# Recognizing a helical surface: nanobody variants against a terminase small subunit

A helical surface that mixes charged and nonpolar side chains poses a double problem. A binder must cover the hydrocarbon closely, while giving each polar group it buries a partner to replace water. The terminase small subunit from Gracegardnervirinae presents such a site, with leucine, isoleucine, valine and alanine set among glutamine, arginine and acidic residues. All structures and outcomes here are computed, not measured, with changes in binding read from a structure prediction model's score for each variant's interface.

Target sequence: MTDPNEKMRQEIQAMIQDELMRAWREGVVKGLETAQKMVIAVREEALSRISEIPENQREALQAQIAVLSGLADGIEISARQAAEPNQEGDH

Starting nanobody: QLQLVESGGGLVQPGGSLRLSCEASGFTFSRLIMYWYRQAPGKQRELVAFITDDGRTTYADSVKGRFTISRDNAKNTVYLQMNSLRPEDTAIYYCVTYRYASGRTSTYWGKGTPVTVSS

Predicted structure:
């Protein structure tokens, strides 16, 4: 036998959980975006120095810039995944 | 197969212009930083210009104001417009990129396109 007040309480709890999950996703997304901005800033500093260093050191710096680019891309992908509302468990 | 193929080199008189192209295949091109290098006979290769994935450009002092690097992501192609060419621009021109994947960095060079500037 379903108590009408219990049904109302279950609906309110579901709404609260949905709002909490939304807020958590937004927080995770903001954190990842902040980390990405930091990686991009380090990459920009490295880019600005390419023409300042001797030619025999440029390949190493260009390789490091490639790593920073890949890290920024990986963070962006993770941020998009965290923003998705799908809450079914891992498969 | 990851490949870079340059084209557009040739013989040109001083003051002339050439446009080099480099087509990238097998890459996610829009995420690459693309570099042009050149190497004259008997000299070390030198960086000429590069263009970032978001389109910002940097040039060697020796080519500023004369060369323009650009990219067309829809065609997976980077360009080098070379104006006011001088004999000292004579070199083999290479497009280059660096790719990070699977925890490793790899360097990719095209085969080069020769440019000769002479009277």
């Amino acid at each position: 036998m379903t108590d009408p007040n219990e049904k109302m309480r279950q609906e309110i709890q579901a709404m609260i959980q949905d709002e909490l999950m939304r807020a958590w996703r937004e927080g995770v997304v903001k954190g990842l975006e902040t980390a990405q901005k930091m990686v991009i800033a380090v990459r920009e500093e490295a880019l600005s120095r390419i023409s300042e260093i001797p030619e025999n050191q440029r390949e190493a710096l260009q390789a490091q810039i490639a790593v920073l680019s890949g890290l920024a891309d990986g963070i962006e992908i993770s941020a998009r995944q965290a923003a998705e509302p799908n809450q079914e468990g891992d498969h | 197969q990851l490949q870079l193929v340059e084209s557009g080199g040739g013989l040109v008189q001083p003051g002339g212009s050439l446009r080099l192209s480099c087509e990238a295949s097998g890459f996610t091109f829009s995420r690459l930083i693309m570099y042009w290098y050149r190497q004259a006979p008997g000299k070390q290769r030198e960086l000429v210009a590069f263009i970032t994935d978001d389109g910002r450009t940097t040039y060697a002092d020796s080519v500023k104001g004369r060369f323009t690097i650009s990219r067309d992501n829809a065609k997976n192609t980077v360009y080098l417009q070379m104006n006011s060419l001088r004999p000292e621009d004579t070199a083999i021109y290479y497009c280059v990129t660096y790719r990070y994947a699977s925890g490793r960095t790899s360097t990719y060079w095209g085969k080069g396109t020769p440019v000769t500037v002479s009277s």

Numbering is sequential along each chain and follows no antibody scheme. In the starting model, the nanobody's first binding loop, CDR1, reaches target L47, Q62 and D73. CDR2 meets target R43, E44, L47 and I50, while CDR3 lies along target Q62, A63, A66 and V67. Each trial is compared with the working design, the best variant so far.

## Trial 1: D53Y and T105A

With D53Y in CDR2 and T105A in CDR3, predicted affinity falls sharply. Binder D53 forms a salt bridge with target R43, and binder T105 rests against target A63. Tyrosine cannot supply the negative charge, a plausible cost, but the variant has no reliable pose and the two effects cannot be separated.

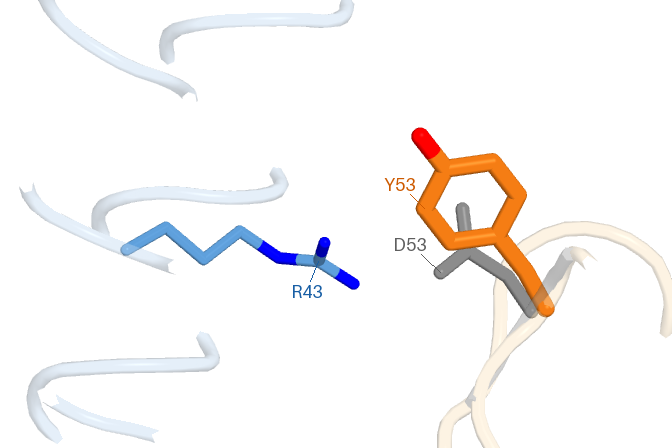
D53Y near target R43, overlaid on the earlier pose, with the old side chain gray, the new one orange and the target's residues blue. In every panel, a dashed line is a polar contact in that particular model; some don't hold up in repeat predictions, and the text doesn't count them.

## Trial 2: I33T and T52L

The pair I33T in CDR1 and T52L in CDR2 is far inferior by the score. Both original residues lie against target L47. One substitution removes hydrocarbon and the other adds bulk, which may spoil the fit around that leucine, although the new contacts are uncertain.

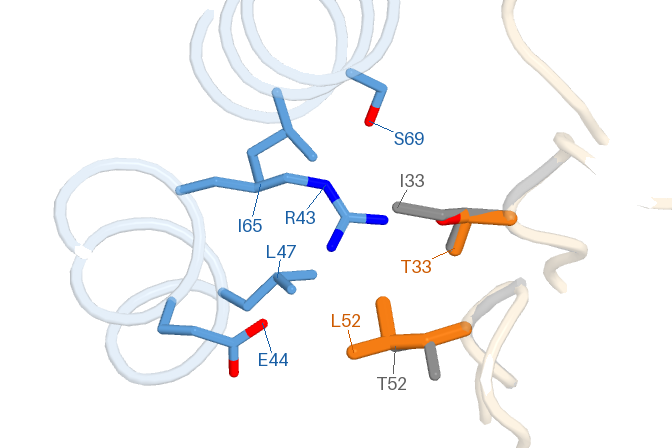
I33T and T52L on the earlier pose, around target L47 and its neighbors.

## Trial 3: R31H and R56Y

Substituting R31H in CDR1 and R56Y in CDR2 brings a large fall in predicted affinity. The two arginines pair with target D73 and E44, respectively. Tyrosine is neutral and histidine mostly so, and lost charge pairing could explain why the model cannot place this variant with confidence.

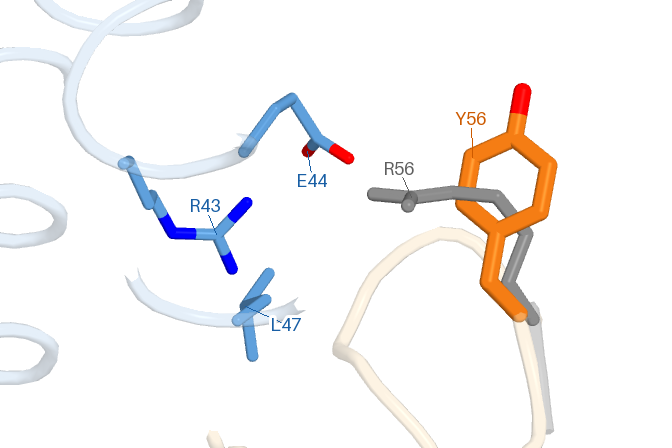
R56Y overlaid on the earlier pose beside target R43, E44 and L47.

## Trial 4: Y98S and T105Y

Two CDR3 substitutions, Y98S and T105Y, give a variant that is inferior by the score. Binder Y98 both covers and hydrogen-bonds to target Q62, and serine is probably too short to do the same. A tyrosine at binder position 105 might also crowd target A63, but the pose is too uncertain to tell.

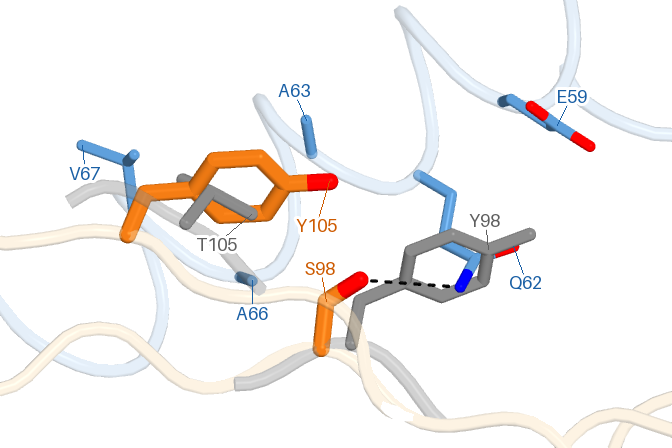
Y98S and T105Y with target E59, Q62, A63, A66 and V67.

## Trial 5: Y35F and T105A

Y35F in CDR1, combined with T105A, makes predicted affinity fall steeply. The original side chains touch target Q62 and A63, respectively, and each loses a hydroxyl. The ring at binder position 35 may need its polar tip, although the starting contacts show only packing and the variant yields no dependable pose.

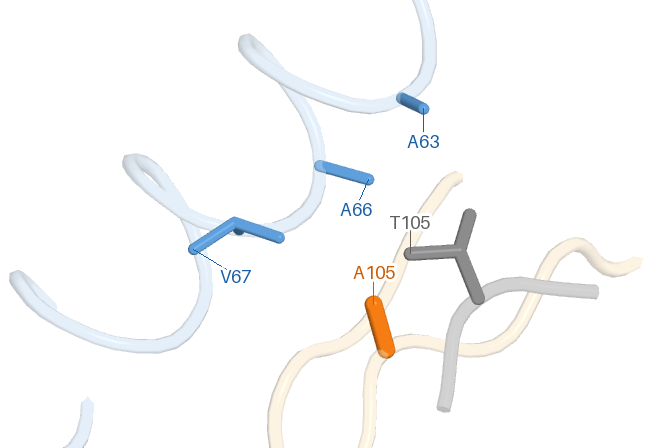
T105A beside target A63, A66 and V67.

## Trial 6: R31N and Y35H

By the score, the CDR1 pair R31N and Y35H is much inferior. Asparagine gives up the charge that pairs with target D73, and histidine offers target Q62 a smaller ring. Either could matter, and the bound arrangement is unresolved.

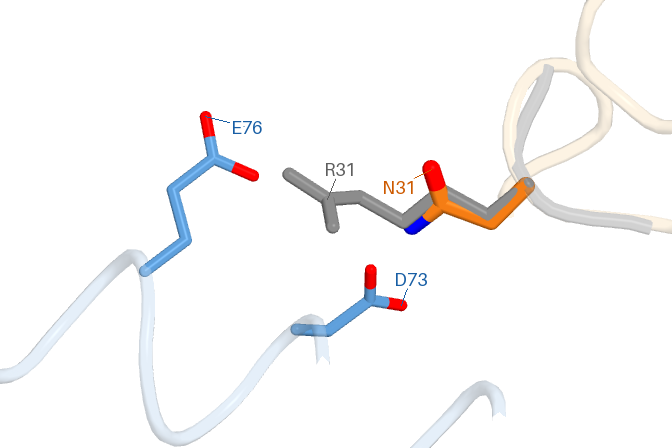
R31N on the earlier pose, near target D73 and E76.

## Trial 7: Y98L and T107H

Y98L and T107H, both in CDR3, leave predicted affinity about level. Leucine loses the hydrogen bond to target Q62 but lies against both Q62 and A63. Histidine packs and hydrogen-bonds with target E59, which threonine only grazes, and the backbone of binder L47 gains a hydrogen bond to target E55. These gains may offset the loss, or the original bond may be worth little. Neither substitution is kept.

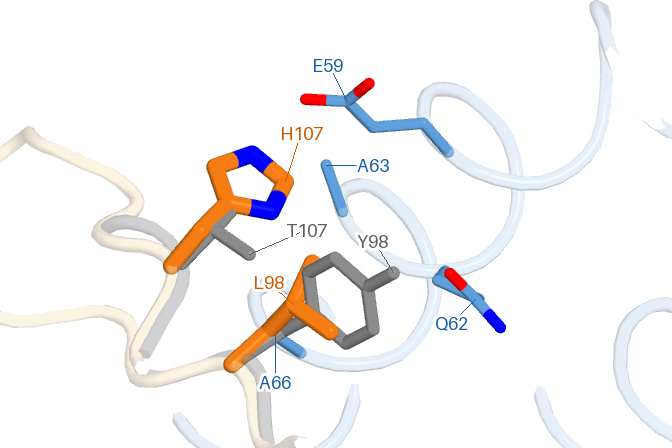
Y98L and T107H with target E59, Q62, A63 and A66.

## Trial 8: S30R and A101S

The variant with S30R in CDR1 and A101S in CDR3 is roughly equivalent by the score. Neither position holds a steady target contact before or after. In the nanobody framework, Y37 loses its hydrogen bond to target E55 while the backbone of binder L47 gains one. The starting nanobody remains the working design.

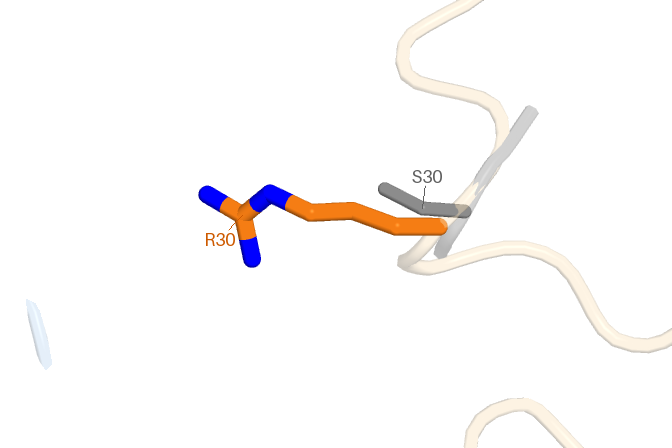
S30R, with no target residue close enough to draw.

## Trial 9: I33W and Y98M

When I33W accompanies Y98M, predicted affinity falls a long way. Tryptophan is much bulkier than the isoleucine beside target L47, and methionine lacks the ring and hydroxyl that tyrosine offers target Q62. Crowding is a reasonable suspicion, but there is no trustworthy pose to confirm it.

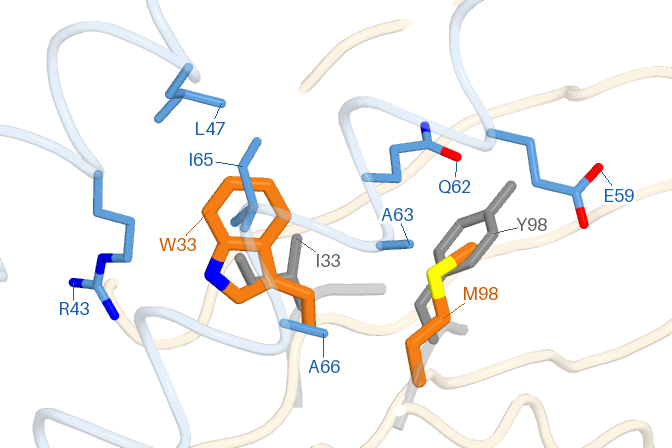
I33W and Y98M among target residues including L47, Q62 and I65.

## Trial 10: D53S and Y98D

D53S with Y98D proves far inferior by the score. Serine cannot keep the salt bridge to target R43, and aspartate replaces the ring on target Q62 with a negative charge near target E59. Lost attraction and added repulsion could both contribute, though the new geometry is unknown.

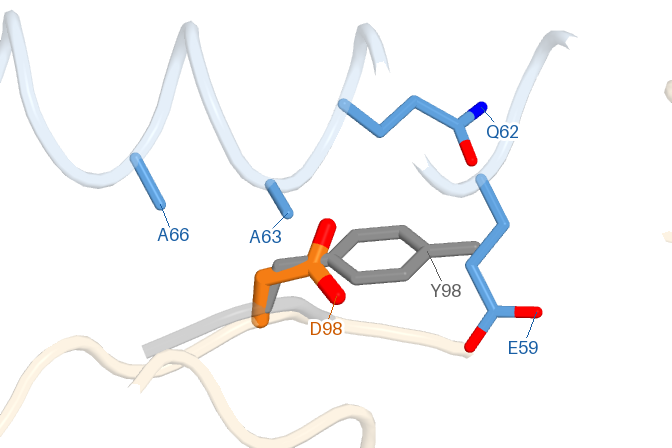
Y98D on the earlier pose, facing target E59, Q62, A63 and A66.

## Trial 11: Y35Q and Y98H

Together, Y35Q and Y98H produce a steep fall in predicted affinity. Both tyrosines press against target Q62. Their replacements can form hydrogen bonds, yet no convincing pose emerges, which suggests that polarity alone is a poor substitute for broad packing around this glutamine.

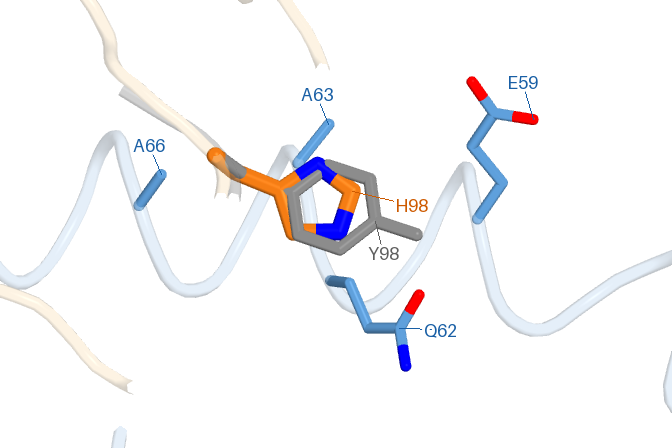
Y98H overlaid on the earlier pose by target E59, Q62, A63 and A66.

## Trial 12: T28D and R31K

The CDR1 pair T28D and R31K is superior by the score and enters the working design. Binder position 28 has no steady target contact in either form. Lysine keeps the positive charge but only brushes target D73 in this model, whereas arginine packs against it and forms a salt bridge. The contacts do not explain the gain.

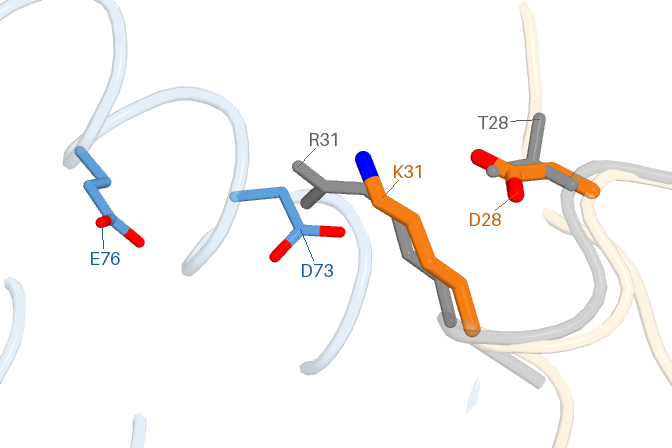
T28D and R31K with target D73 and E76.

## Trial 13: R56W and T107P

With R56W and T107P, predicted affinity falls far below that of the new working design. Tryptophan removes a charge close to the similarly charged target R43, but also forfeits the salt bridge to target E44. Binder T107 hardly reaches target E59, so any harm from proline may come through the backbone. The variant's placement is uncertain.

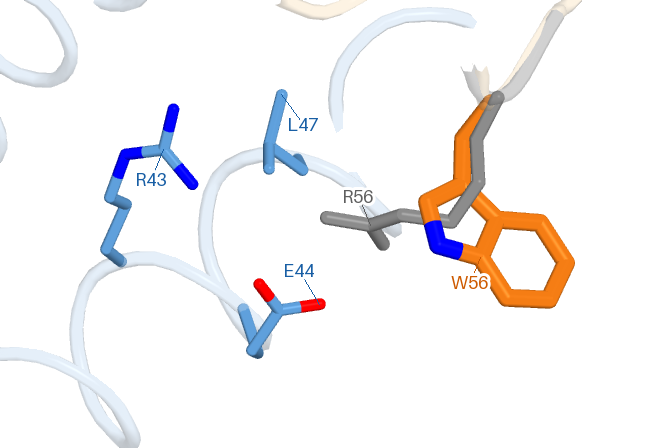
R56W on the earlier pose, near target R43, E44 and L47.

## Trial 14: Y98F and T105A

On substituting Y98F and T105A, predicted affinity rises, and both are carried forward. Phenylalanine preserves the packing that tyrosine makes in the working design against target E59, Q62 and A63, without the hydrogen bond to Q62. Alanine still meets target A63, while binder Y100 loses contact with target A66.

Less polar side chains may suit this alanine-rich stretch because they cost less to remove from water, but neither substitution can be credited alone. Since T105A is tolerated here, suspicion in trials 1 and 5 shifts toward D53Y and Y35F.

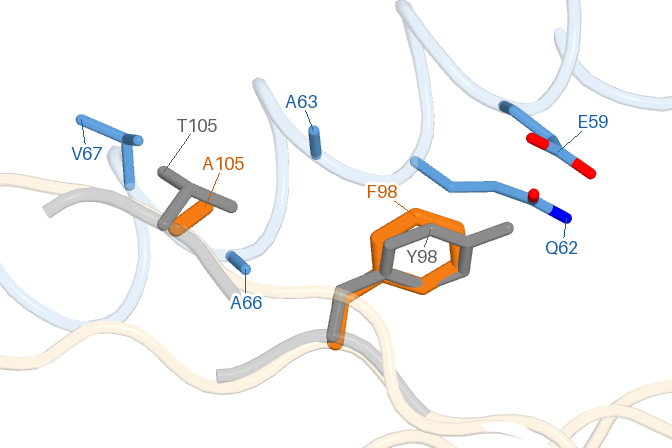
Y98F and T105A along target E59, Q62, A63, A66 and V67.

## Trial 15: Y35L and F98N

Y35L and F98N make the design greatly inferior by the score. Both rings lie on target Q62, and binder F98 also covers target E59 and A63. The smaller replacements probably leave much of that surface uncovered, though the model settles on no clear arrangement.

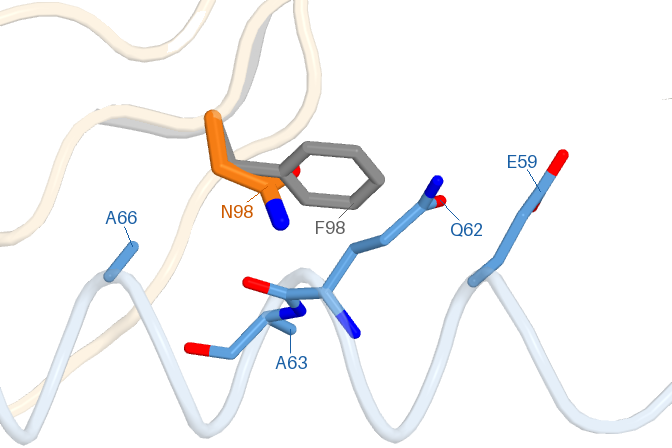
F98N on the earlier pose, beside target E59, Q62, A63 and A66.

## Trial 16: T58N and T107S

T58N in CDR2 and T107S in CDR3 are together superior by the score, and the working design takes both. Binder position 58 only skims target S51 before and after, and binder position 107 has no steady contact in either model. The new contacts arise in the framework: binder W109 settles against target E59, and binder E46 against target E55 despite their like charges. A small shift in seating may be responsible, but the cause of the gain is unclear.

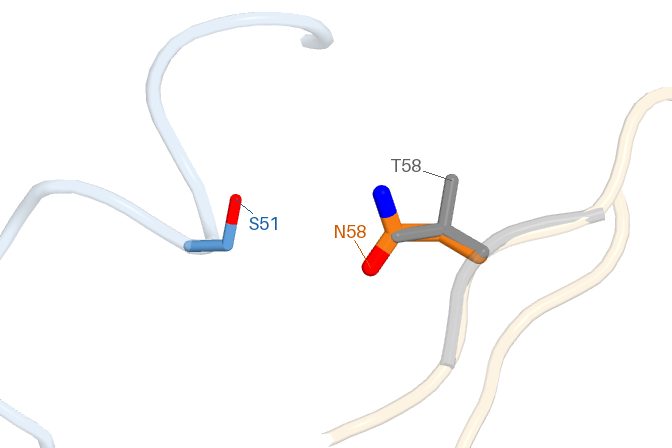
T58N beside target S51.

## Trial 17: F50L and T52Y

After F50L and T52Y in CDR2, predicted affinity falls heavily. Binder F50 covers target L47 and I50, and binder T52 touches the same leucine. Moving the aromatic ring from one position to the other gives no reliable pose, suggesting that this patch is sensitive to where the bulk sits.

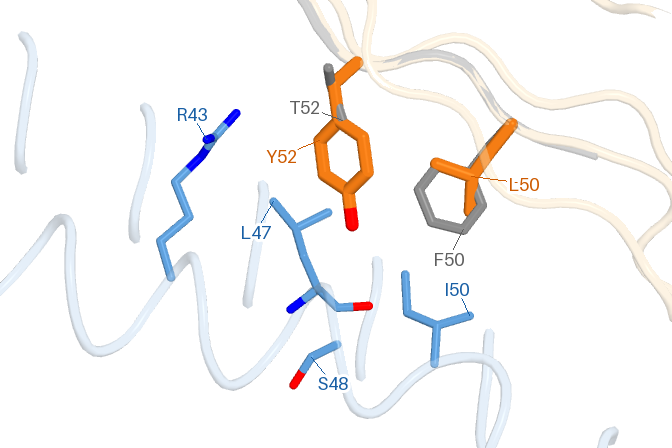
F50L and T52Y on the earlier pose, with target R43, L47, S48 and I50.

## Trial 18: R56H and R99M

Pairing R56H with R99M in CDR3 yields a far inferior design by the score. Binder R56 forms a salt bridge with target E44, whereas binder R99 makes only glancing contact with target A66. The new contacts are unresolved, but loss of that bridge would also fit trials 3 and 13.

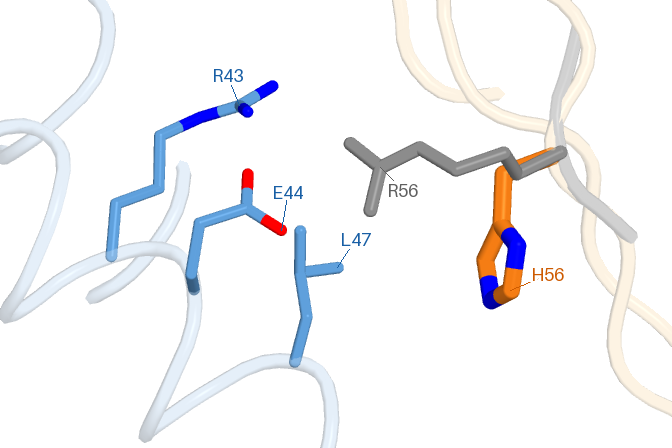
R56H overlaid on the earlier pose by target R43, E44 and L47.

## Trial 19: I33L and Y35Q

I33L with Y35Q causes a large fall in predicted affinity. In the working design, binder I33 lightly touches target R43, L47 and I65, and binder Y35 rests on target Q62. Losing the tyrosine seems the likelier cause, although the pose is uncertain and leucine's different branching could also matter.

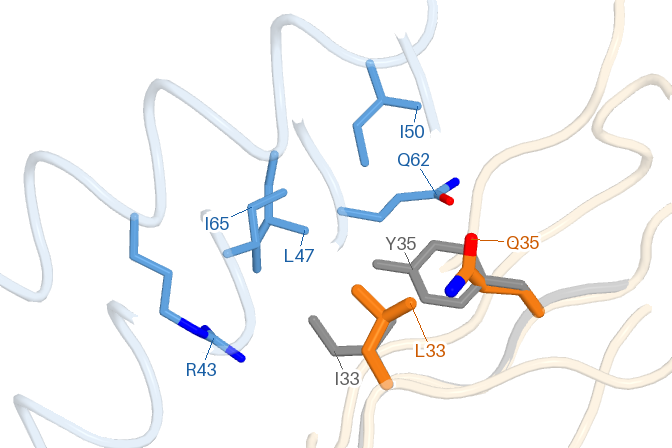
I33L and Y35Q on the earlier pose, among target R43, L47, I50, Q62 and I65.

## The final design: T28D, R31K, T58N, Y98F, T105A and T107S

The best of the series is the working design from trial 16. It is far superior to the start by the score, and its interface is predicted with moderate confidence.

Final sequence: QLQLVESGGGLVQPGGSLRLSCEASGFDFSKLIMYWYRQAPGKQRELVAFITDDGRTNYADSVKGRFTISRDNAKNTVYLQMNSLRPEDTAIYYCVTFRYASGRASSYWGKGTPVTVSS

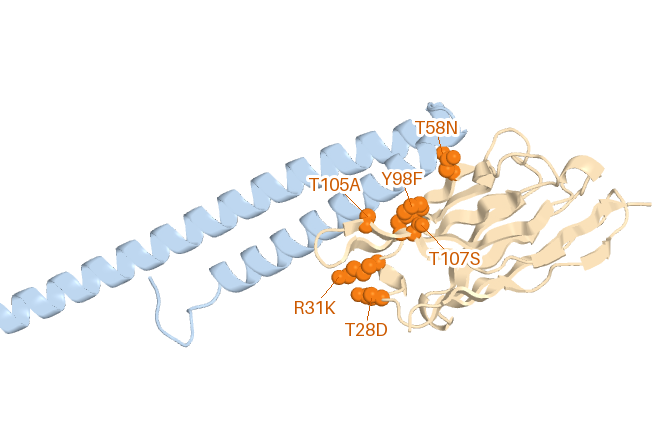
The whole final complex, with the target pale blue, the binder pale orange and side chains that differ from the start as orange spheres.

## What this target wants from a binder

The predictions favor aromatic packing around target Q62, supplied by binder Y35, Y37 and F98. Every variant that replaces binder Y35 fares poorly, even with phenylalanine. Binder position 98 appears to need nonpolar bulk more than a hydrogen bond: phenylalanine and leucine are accommodated, while smaller polar residues occur only in inferior variants, as does methionine when paired with I33W. Nearby, binder A105 meets target A63, and binder Y100 covers target V67 and G70.

Around target L47 and I50, the favored shapes are those of binder F50, T52 and I33. Complementary charges flank the packing in the final model, where binder K31, R45, D53 and R56 form salt bridges with target D73, E59, R43 and E44, respectively. The framework contributes further, with binder W109 on target E59 and binder L47 against target R58 and E55.

Because all substitutions come in pairs, preferences at single positions remain inferences. Within that limit, the predictions favor a binder with positive charges at 31 and 56, an acid at 53, tyrosine at 35 and phenylalanine at 50 and 98. They disfavor neutralizing those charges, adding bulk at 33 or 52, and trading the rings around target Q62 for small polar side chains.